# An antibody interface with a Rhizophagus Crinkler domain protein

The target is a Crinkler effector protein N-terminal domain-containing protein from Rhizophagus.

Target sequence, possibly one domain of the protein: MTYLRYFIFLYLIILLSYKANSAEVTLRCLIFLGENDTSAQSVSVVKVDDDQHVDKIKWEIKKKWPRLEKYNPDQITLRKMNDKITTKKLITSFYNDKVERGVEMIPVNSISVYFPEGSPMDCENCIDIAVYLRREKRDEL

Starting antibody Fv: VH: QITLKESGPTLVKPTQTLTLTCTVSGFDLFLAVVHWIRQPPGKALEWLGVIFPDETKNYNAAFMSRLTITKDNSKNQVVLTMNNMDPVDTATYYCARANVISYAFAYWGQGTLVTVSS VL: DIQMTQSPSSLSASVGDRVTITCKASQDISNYLAWYQQKPGKAPKLLIYDASYRYTGVPDRFSGSGYGTDFTFTISSLQPEDIATYFCQQNYKYPYTFGQGTKLEIK

The two are predicted to dock like this:
Amino acid sequence: MTYLRYFIFLYLIILLSYKANSAEVTLRCLIFLGENDTSAQSVSVVKVDDDQHVDKIKWEIKKKWPRLEKYNPDQITLRKMNDKITTKKLITSFYNDKVERGVEMIPVNSISVYFPEGSPMDCENCIDIAVYLRREKRDEL
Amino acid sequence: QITLKESGPTLVKPTQTLTLTCTVSGFDLFLAVVHWIRQPPGKALEWLGVIFPDETKNYNAAFMSRLTITKDNSKNQVVLTMNNMDPVDTATYYCARANVISYAFAYWGQGTLVTVSS
Amino acid sequence: DIQMTQSPSSLSASVGDRVTITCKASQDISNYLAWYQQKPGKAPKLLIYDASYRYTGVPDRFSGSGYGTDFTFTISSLQPEDIATYFCQQNYKYPYTFGQGTKLEIK
């Protein structure tokens, strides 16, 4: 009896320690909406725990944007911005360069792989993640 | 609903400066890519230029020396200025919003006729 | 500049006919091609983007195909309301350029 209660208490301490080591991160996402939407692109703020999988970000975005319900998760690509970039600059550079900037975030990876210290600070209107919607491969050969 | 509307119609004398204002509603001009296109009577459409969210611009080289595109996000306006108008510049002028993914023009203004004659 | 050469310049067809319009780019533009319909006194209306995708609300009888330099626009069964001029447009690089148009009439 005493041994079992000690074991349960120790297990609870381990669980509480695990929770204390995760941190909520606030990520600014620029969504490049499809050709049929009334908005050309949209900004969304997503709050997730950094020990969750990248795939969680996709589900949080879909919850905020019902128009995305028609897209399967594999049609939604997330790319982490390598450098500080504003919304205006990201839209302009994407249009001009026809290149998706940043590093592709792998869905099964922990969010902390890409944001080990949370979102960048000291940048008004910066974007952390670009969100691209796929129908088929854009760089086909 | 998304709308774009060009000012005018306009009658301009040769050598004068054209100023057209595109007033938009139903979308955030701050995030939009807006183009100007014209169509001379009975002829193909001609692309004039584009203004981006960060206010960078690209102009068709054929018009670049006399063309200016600016915008005022607070007024929902994109402004085309074209100097030294000539009768060959007689056309219907359109502003259009590009889709950033497909680069196509799903939303056009109704167009405004600009006539250049003495 | 990329020249867009469209053919035919005009055509006349009967209701129910299959109509085909071609557009040739002077250089490889991948799939960066759009098709527009324009009726007299109106702005162009987007039908097809990325060479082969229908824009929202565009009827299934309109389709596009092609890649590189040779592109085709098809109306599978012509309807009376399809009387218009049709344009291709490349959006591969600046300046964006348009075909000269195909005027479509119903017999």

All structures and outcomes here are computed predictions, untested by experiment.

## Heavy-chain loops H1 and H3

What does H:F27N/H:L31F do in CDR-H1? (H: and L: mark the antibody's heavy and light chains, target residues have no prefix, and each chain is numbered sequentially.) The variant scores below the start. H:Phe27 originally grazes Thr38, and H:Leu31 rests against Ile91 in a target helix. With a polar amide and a bulkier ring in their places, the antibody cannot be placed reliably, and neither replacement can be blamed alone.

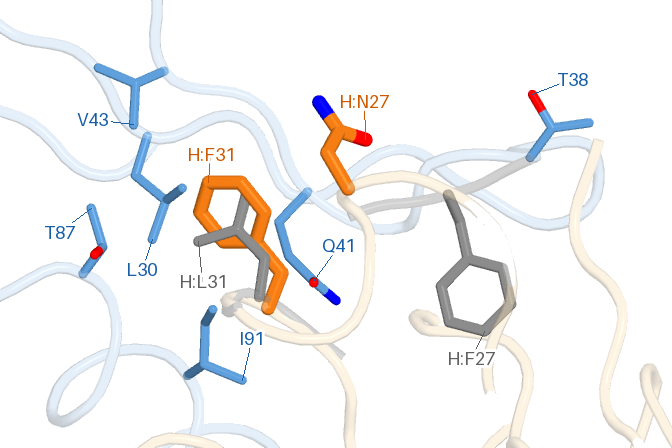
H:F27N/H:L31F near Thr38, Thr87 and Ile91, with old side chains gray, new ones orange and target residues blue. In every panel, a dashed line is a polar contact in that particular model; the discussion ignores those that don't recur across predictions.

How does H:S102K fare in CDR-H3? It is predicted to impair binding, so the start remains the running best. H:Ser102 just reaches Glu35, whose charge might seem to invite a lysine. The variant's binding geometry is uncertain, but the long side chain may not fit this part of the loop.

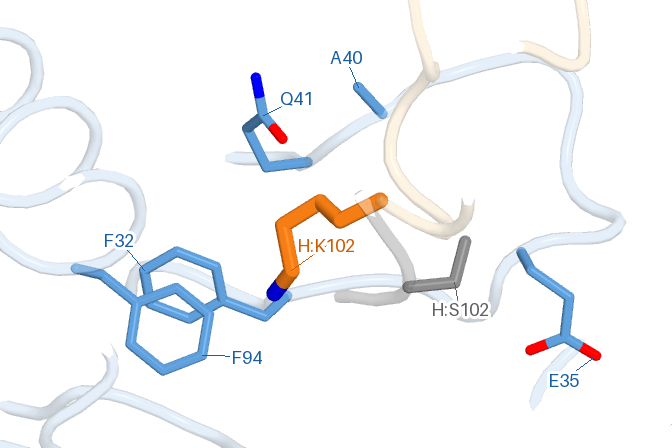
H:S102K laid onto the starting pose, near Phe32, Glu35 and Phe94.

## CDR-L2 and CDR-H2

What about two aromatic replacements in CDR-L2, L:Y55W/L:T56Y? They bring a predicted gain and become the running best. Previously, L:Tyr55 lay against Glu35 and Asn36 in a target loop, and L:Thr56 hydrogen-bonded to Asn36. Now L:Trp55 only brushes Gly34, while L:Tyr56 takes over the Glu35 contact. Elsewhere, H:Leu31 reaches Thr87, H:Val100 meets Ile91 and H:Asn58 hydrogen-bonds to Asn96, although H:Asn99 loses its packing with Glu35. The benefit may come from how the whole antibody settles.

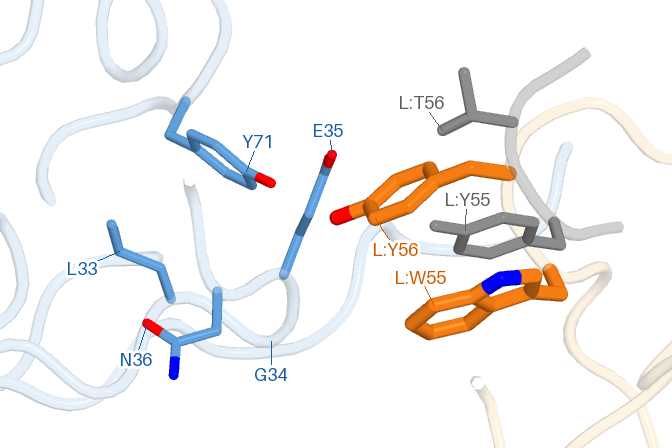
L:Y55W/L:T56Y beside Gly34, Glu35 and Asn36.

Where does H:P53N/L:Y56R land? Far below the running best. H:Pro53 in CDR-H2 nestles against the helical residues Lys88 and Ile91, and the L:Tyr56 ring lies against Glu35. The variant has no dependable structure. Losing proline's rigid, nonpolar ring could matter, as could trading the aromatic face for a flexible, charged arginine.

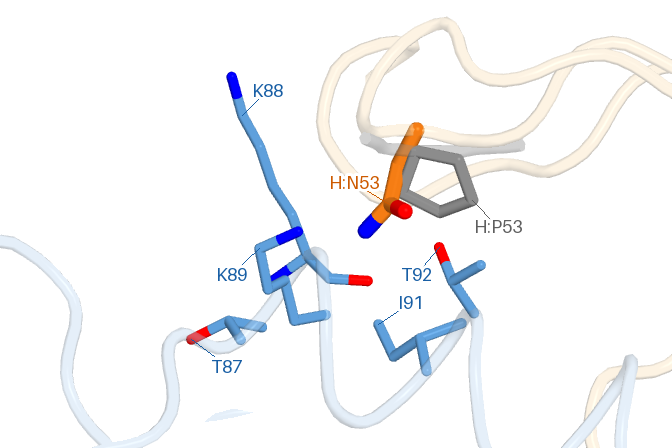
H:P53N laid onto the running best's pose, near Lys88, Ile91 and Thr92.

What happens with L:Y56T alone, which restores the starting threonine? The result is a large predicted loss. The ring that met Glu35 is gone, and the antibody's placement becomes uncertain. Threonine was compatible with the starting L:Tyr55, so the value of L:Tyr56 appears to depend on its surroundings, which now include L:Trp55.

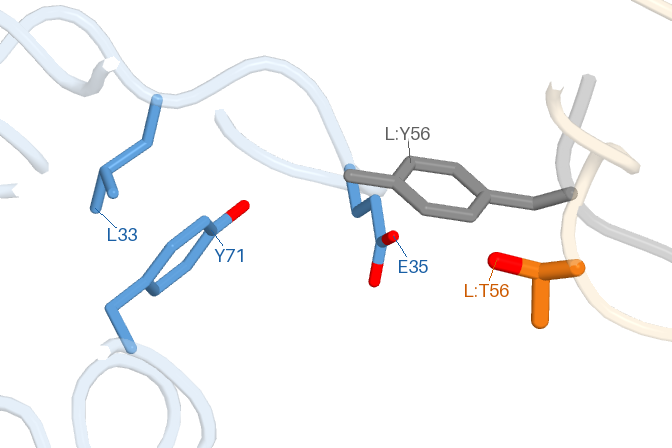
L:Y56T with Leu33, Glu35 and Tyr71.

## Around the rim of the interface

How does H:F30A/H:A106D, in CDR-H1 and CDR-H3, compare? It scores above the running best, and both replacements carry forward. H:Phe30 leaned on Lys88, which alanine only skims. H:Ala106 had no consistent partner, and aspartate comes just within reach of Asp37. Elsewhere, H:Ile101 meets Glu35 and L:Trp55 meets Asn36, but the H:Asn58 bond to Asn96 disappears and L:Asp50 approaches the similarly charged Glu35. These mixed changes do not clearly explain the gain or show which replacement supplies it.

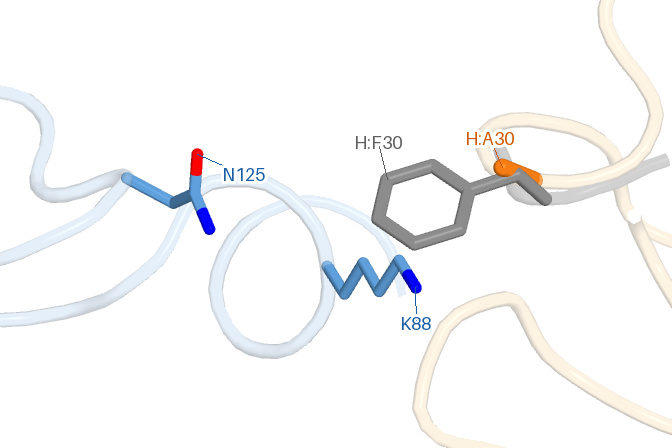
H:F30A with Lys88 and Asn125.

Do two valines, H:L31V/L:Y94V, make a difference? Predicted binding is about unchanged, and neither is kept. H:Val31 retains leucine's nonpolar contact with Ile91 but lacks its backbone hydrogen bond to Gln41. In CDR-L3, L:Val94 cannot supply tyrosine's hydrogen bond to Asn96, and the L:Tyr96 bond to Tyr95 also goes. New bonds from H:Asn58 to Asn96 and from the L:Tyr92 backbone to Lys98 may compensate.

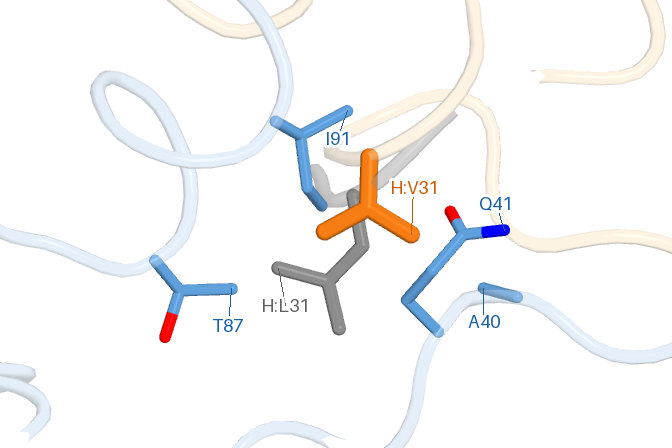
H:L31V near Gln41, Thr87 and Ile91.

## CDR-H3 and its neighbors

What follows from the more polar pair H:I101T/L:Y53R? It scores about level with the running best, which stays in place. H:Ile101 spans Phe32, Glu35 and Phe94, whereas the smaller threonine keeps only Phe32. L:Tyr53 lies against Arg135, while arginine makes glancing contacts with Glu35, Arg135 and Lys137. The thinner packing is tolerated, for reasons the contacts leave unclear.

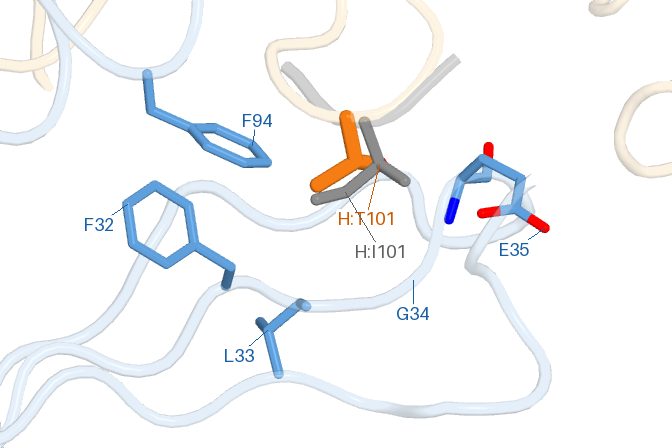
H:I101T beside Phe32, Glu35 and Phe94.

And H:Y103R on its own? It is predicted to improve binding and joins the running best. H:Tyr103 sat against Tyr95 and Lys98. Arginine preserves both contacts and adds hydrogen bonds to the backbone of Tyr95 and Asn96, while the H:Ile101 backbone gains a bond to Lys98. Carbonyl oxygens near the end of a helix are often free to accept hydrogen bonds, which suits arginine's donor-rich tip. That plausibly outweighs the nearby positive charge of Lys98.

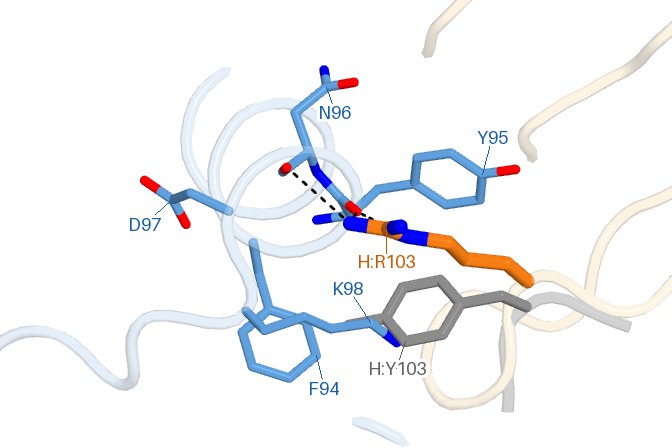
H:Y103R with Tyr95, Asn96 and Lys98.

What is the effect of H:V33W/H:S102K? Predicted binding falls sharply. H:Val33 in CDR-H1 sits against Tyr95, and H:Ser102 lightly contacts Glu35 and Lys98. Both replacements add bulk, so crowding is a reasonable guess, though no trustworthy structure emerges. The lysine was already unfavorable alone in the starting antibody, so the loss cannot simply be assigned to tryptophan.

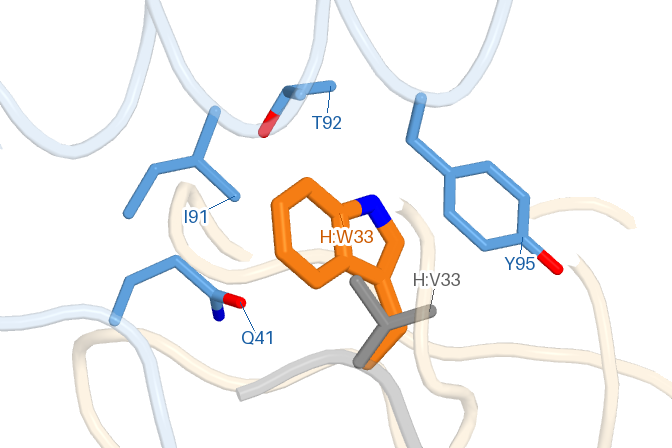
H:V33W laid onto the running best's pose, near Ile91, Thr92 and Tyr95.

How does the antibody respond to H:P53N/H:I101A? With a large predicted loss. Asparagine removes the proline beside Lys88 and Ile91, and alanine trims the side chain that reached Phe32, Glu35 and Phe94. The new contacts cannot be assigned with confidence. Both variants containing H:P53N fare badly, which casts suspicion on it, although each has a second replacement.

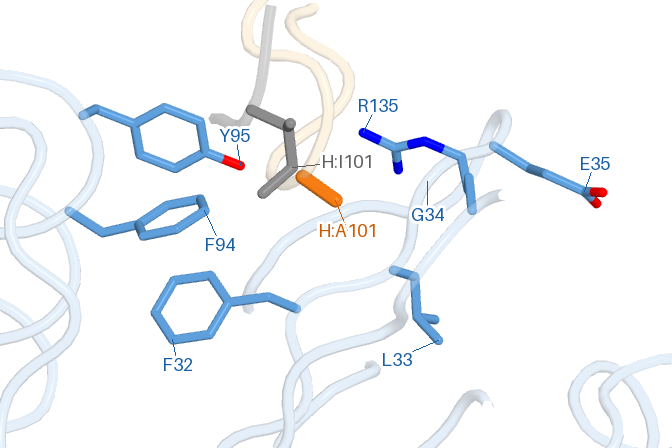
H:I101A near Phe32, Glu35 and Phe94.

What comes of H:R103W/L:W55H? The pair scores far below the running best. H:Trp103 contacts Phe94, Tyr95, Lys98 and Arg135 but lacks arginine's hydrogen bonds to the target backbone. L:Trp55, by now spread across Asn36, Asp37 and Thr38, gives way to a histidine that only grazes Glu35. The antibody shifts, losing hydrogen bonds from H:His35 to Tyr95 and from H:Asn99 to the Glu35 backbone. Broader packing at one site apparently cannot offset these losses.

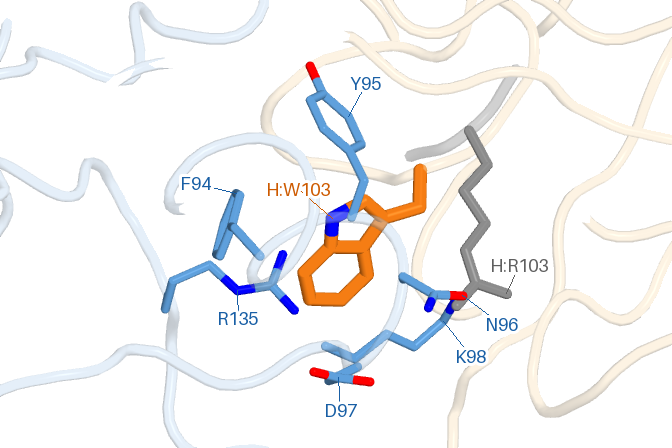
H:R103W among Phe94, Tyr95, Lys98 and Arg135.

Does H:V100I/L:Y56T alter the prediction? It yields neither a clear gain nor a clear loss, and is not carried forward. H:Ile100 meets the same residues as valine: Phe32, Gln41, Ile91 and Phe94. L:Tyr56 at this stage contacts Thr38 and bonds to Asn36 through its own backbone; threonine loses Thr38 but hydrogen-bonds to the Asn36 backbone. Since L:Y56T was very costly earlier, the intervening replacements or H:V100I seem to cushion it.

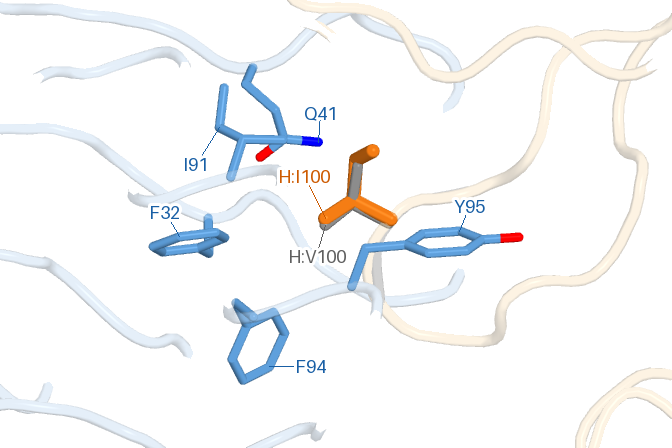
H:V100I among Phe32, Gln41, Ile91 and Phe94.

What does H:R103Q/L:Y49E do, pairing CDR-H3 with a light-chain framework position? It is predicted to impair binding. Glutamine avoids the like charge beside Lys98 and keeps arginine's interactions with Tyr95, but loses the Asn96 bond and the Lys98 packing. L:Glu49 trades tyrosine's contacts with Glu35 and Asn36 for a salt bridge to Arg135. H:Arg97 and H:Asn99 also lose their bonds to the backbone of Thr38 and Glu35. The salt bridge seems too little compensation.

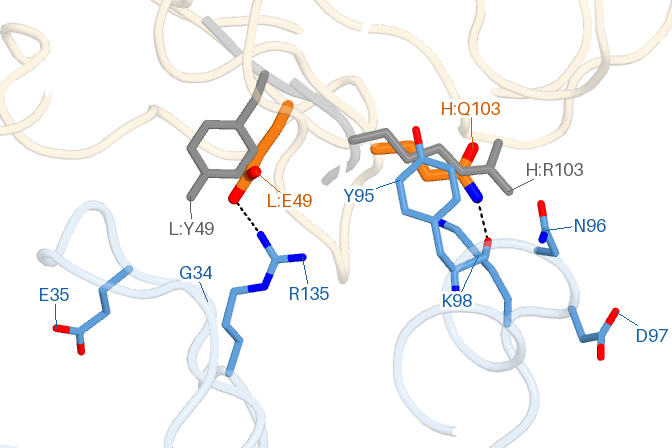
H:R103Q/L:Y49E with Glu35, Tyr95, Asn96, Lys98 and Arg135.

## The whole interface

The overall best carries H:F30A/H:Y103R/H:A106D and L:Y55W/L:T56Y. It scores far above the start, and its interface is predicted with confidence.

Its sequence: VH: QITLKESGPTLVKPTQTLTLTCTVSGFDLALAVVHWIRQPPGKALEWLGVIFPDETKNYNAAFMSRLTITKDNSKNQVVLTMNNMDPVDTATYYCARANVISRAFDYWGQGTLVTVSS VL: DIQMTQSPSSLSASVGDRVTITCKASQDISNYLAWYQQKPGKAPKLLIYDASYRWYGVPDRFSGSGYGTDFTFTISSLQPEDIATYFCQQNYKYPYTFGQGTKLEIK

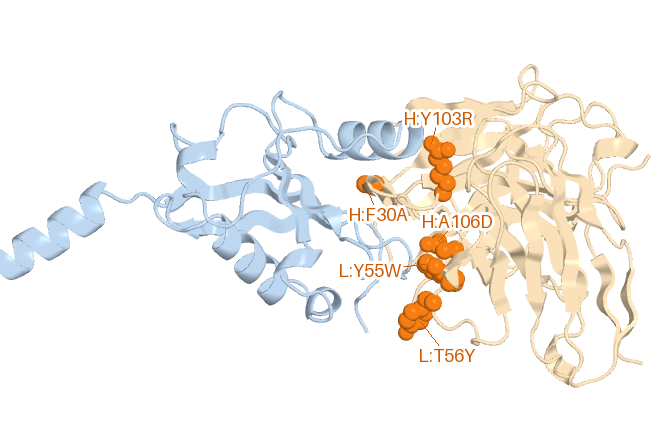
The final complex, with the target pale blue, the antibody pale orange and side chains that differ from the start as orange spheres.

Along the target's helical surface, the predictions favor compact nonpolar residues surrounded by hydrogen-bonding groups. H:Pro53 and leucine or valine at H:31 meet Ile91, while valine or isoleucine at H:100 covers Phe32 and Phe94. H:Val33 and H:Phe52 flank Tyr95, which hydrogen-bonds to H:His35 and L:Tyr96, and acidic H:Asp54 pairs with Lys89. The clearest single gain comes from arginine at H:103, a long donor that reaches the backbone of Tyr95 and Asn96.

Along the loop from Glu35 to Thr38, the predictions favor aromatic side chains at L:49, L:55 and L:56, though the need for L:Tyr56 depends on context. Alanine at H:30 and aspartate at H:106 are supported only as a pair.

The predictions argue against lysine at H:102. Paired replacements also suggest caution about adding bulk at H:31 or H:33, removing H:Pro53, or giving up H:Arg103 together with an aromatic residue facing the target loop.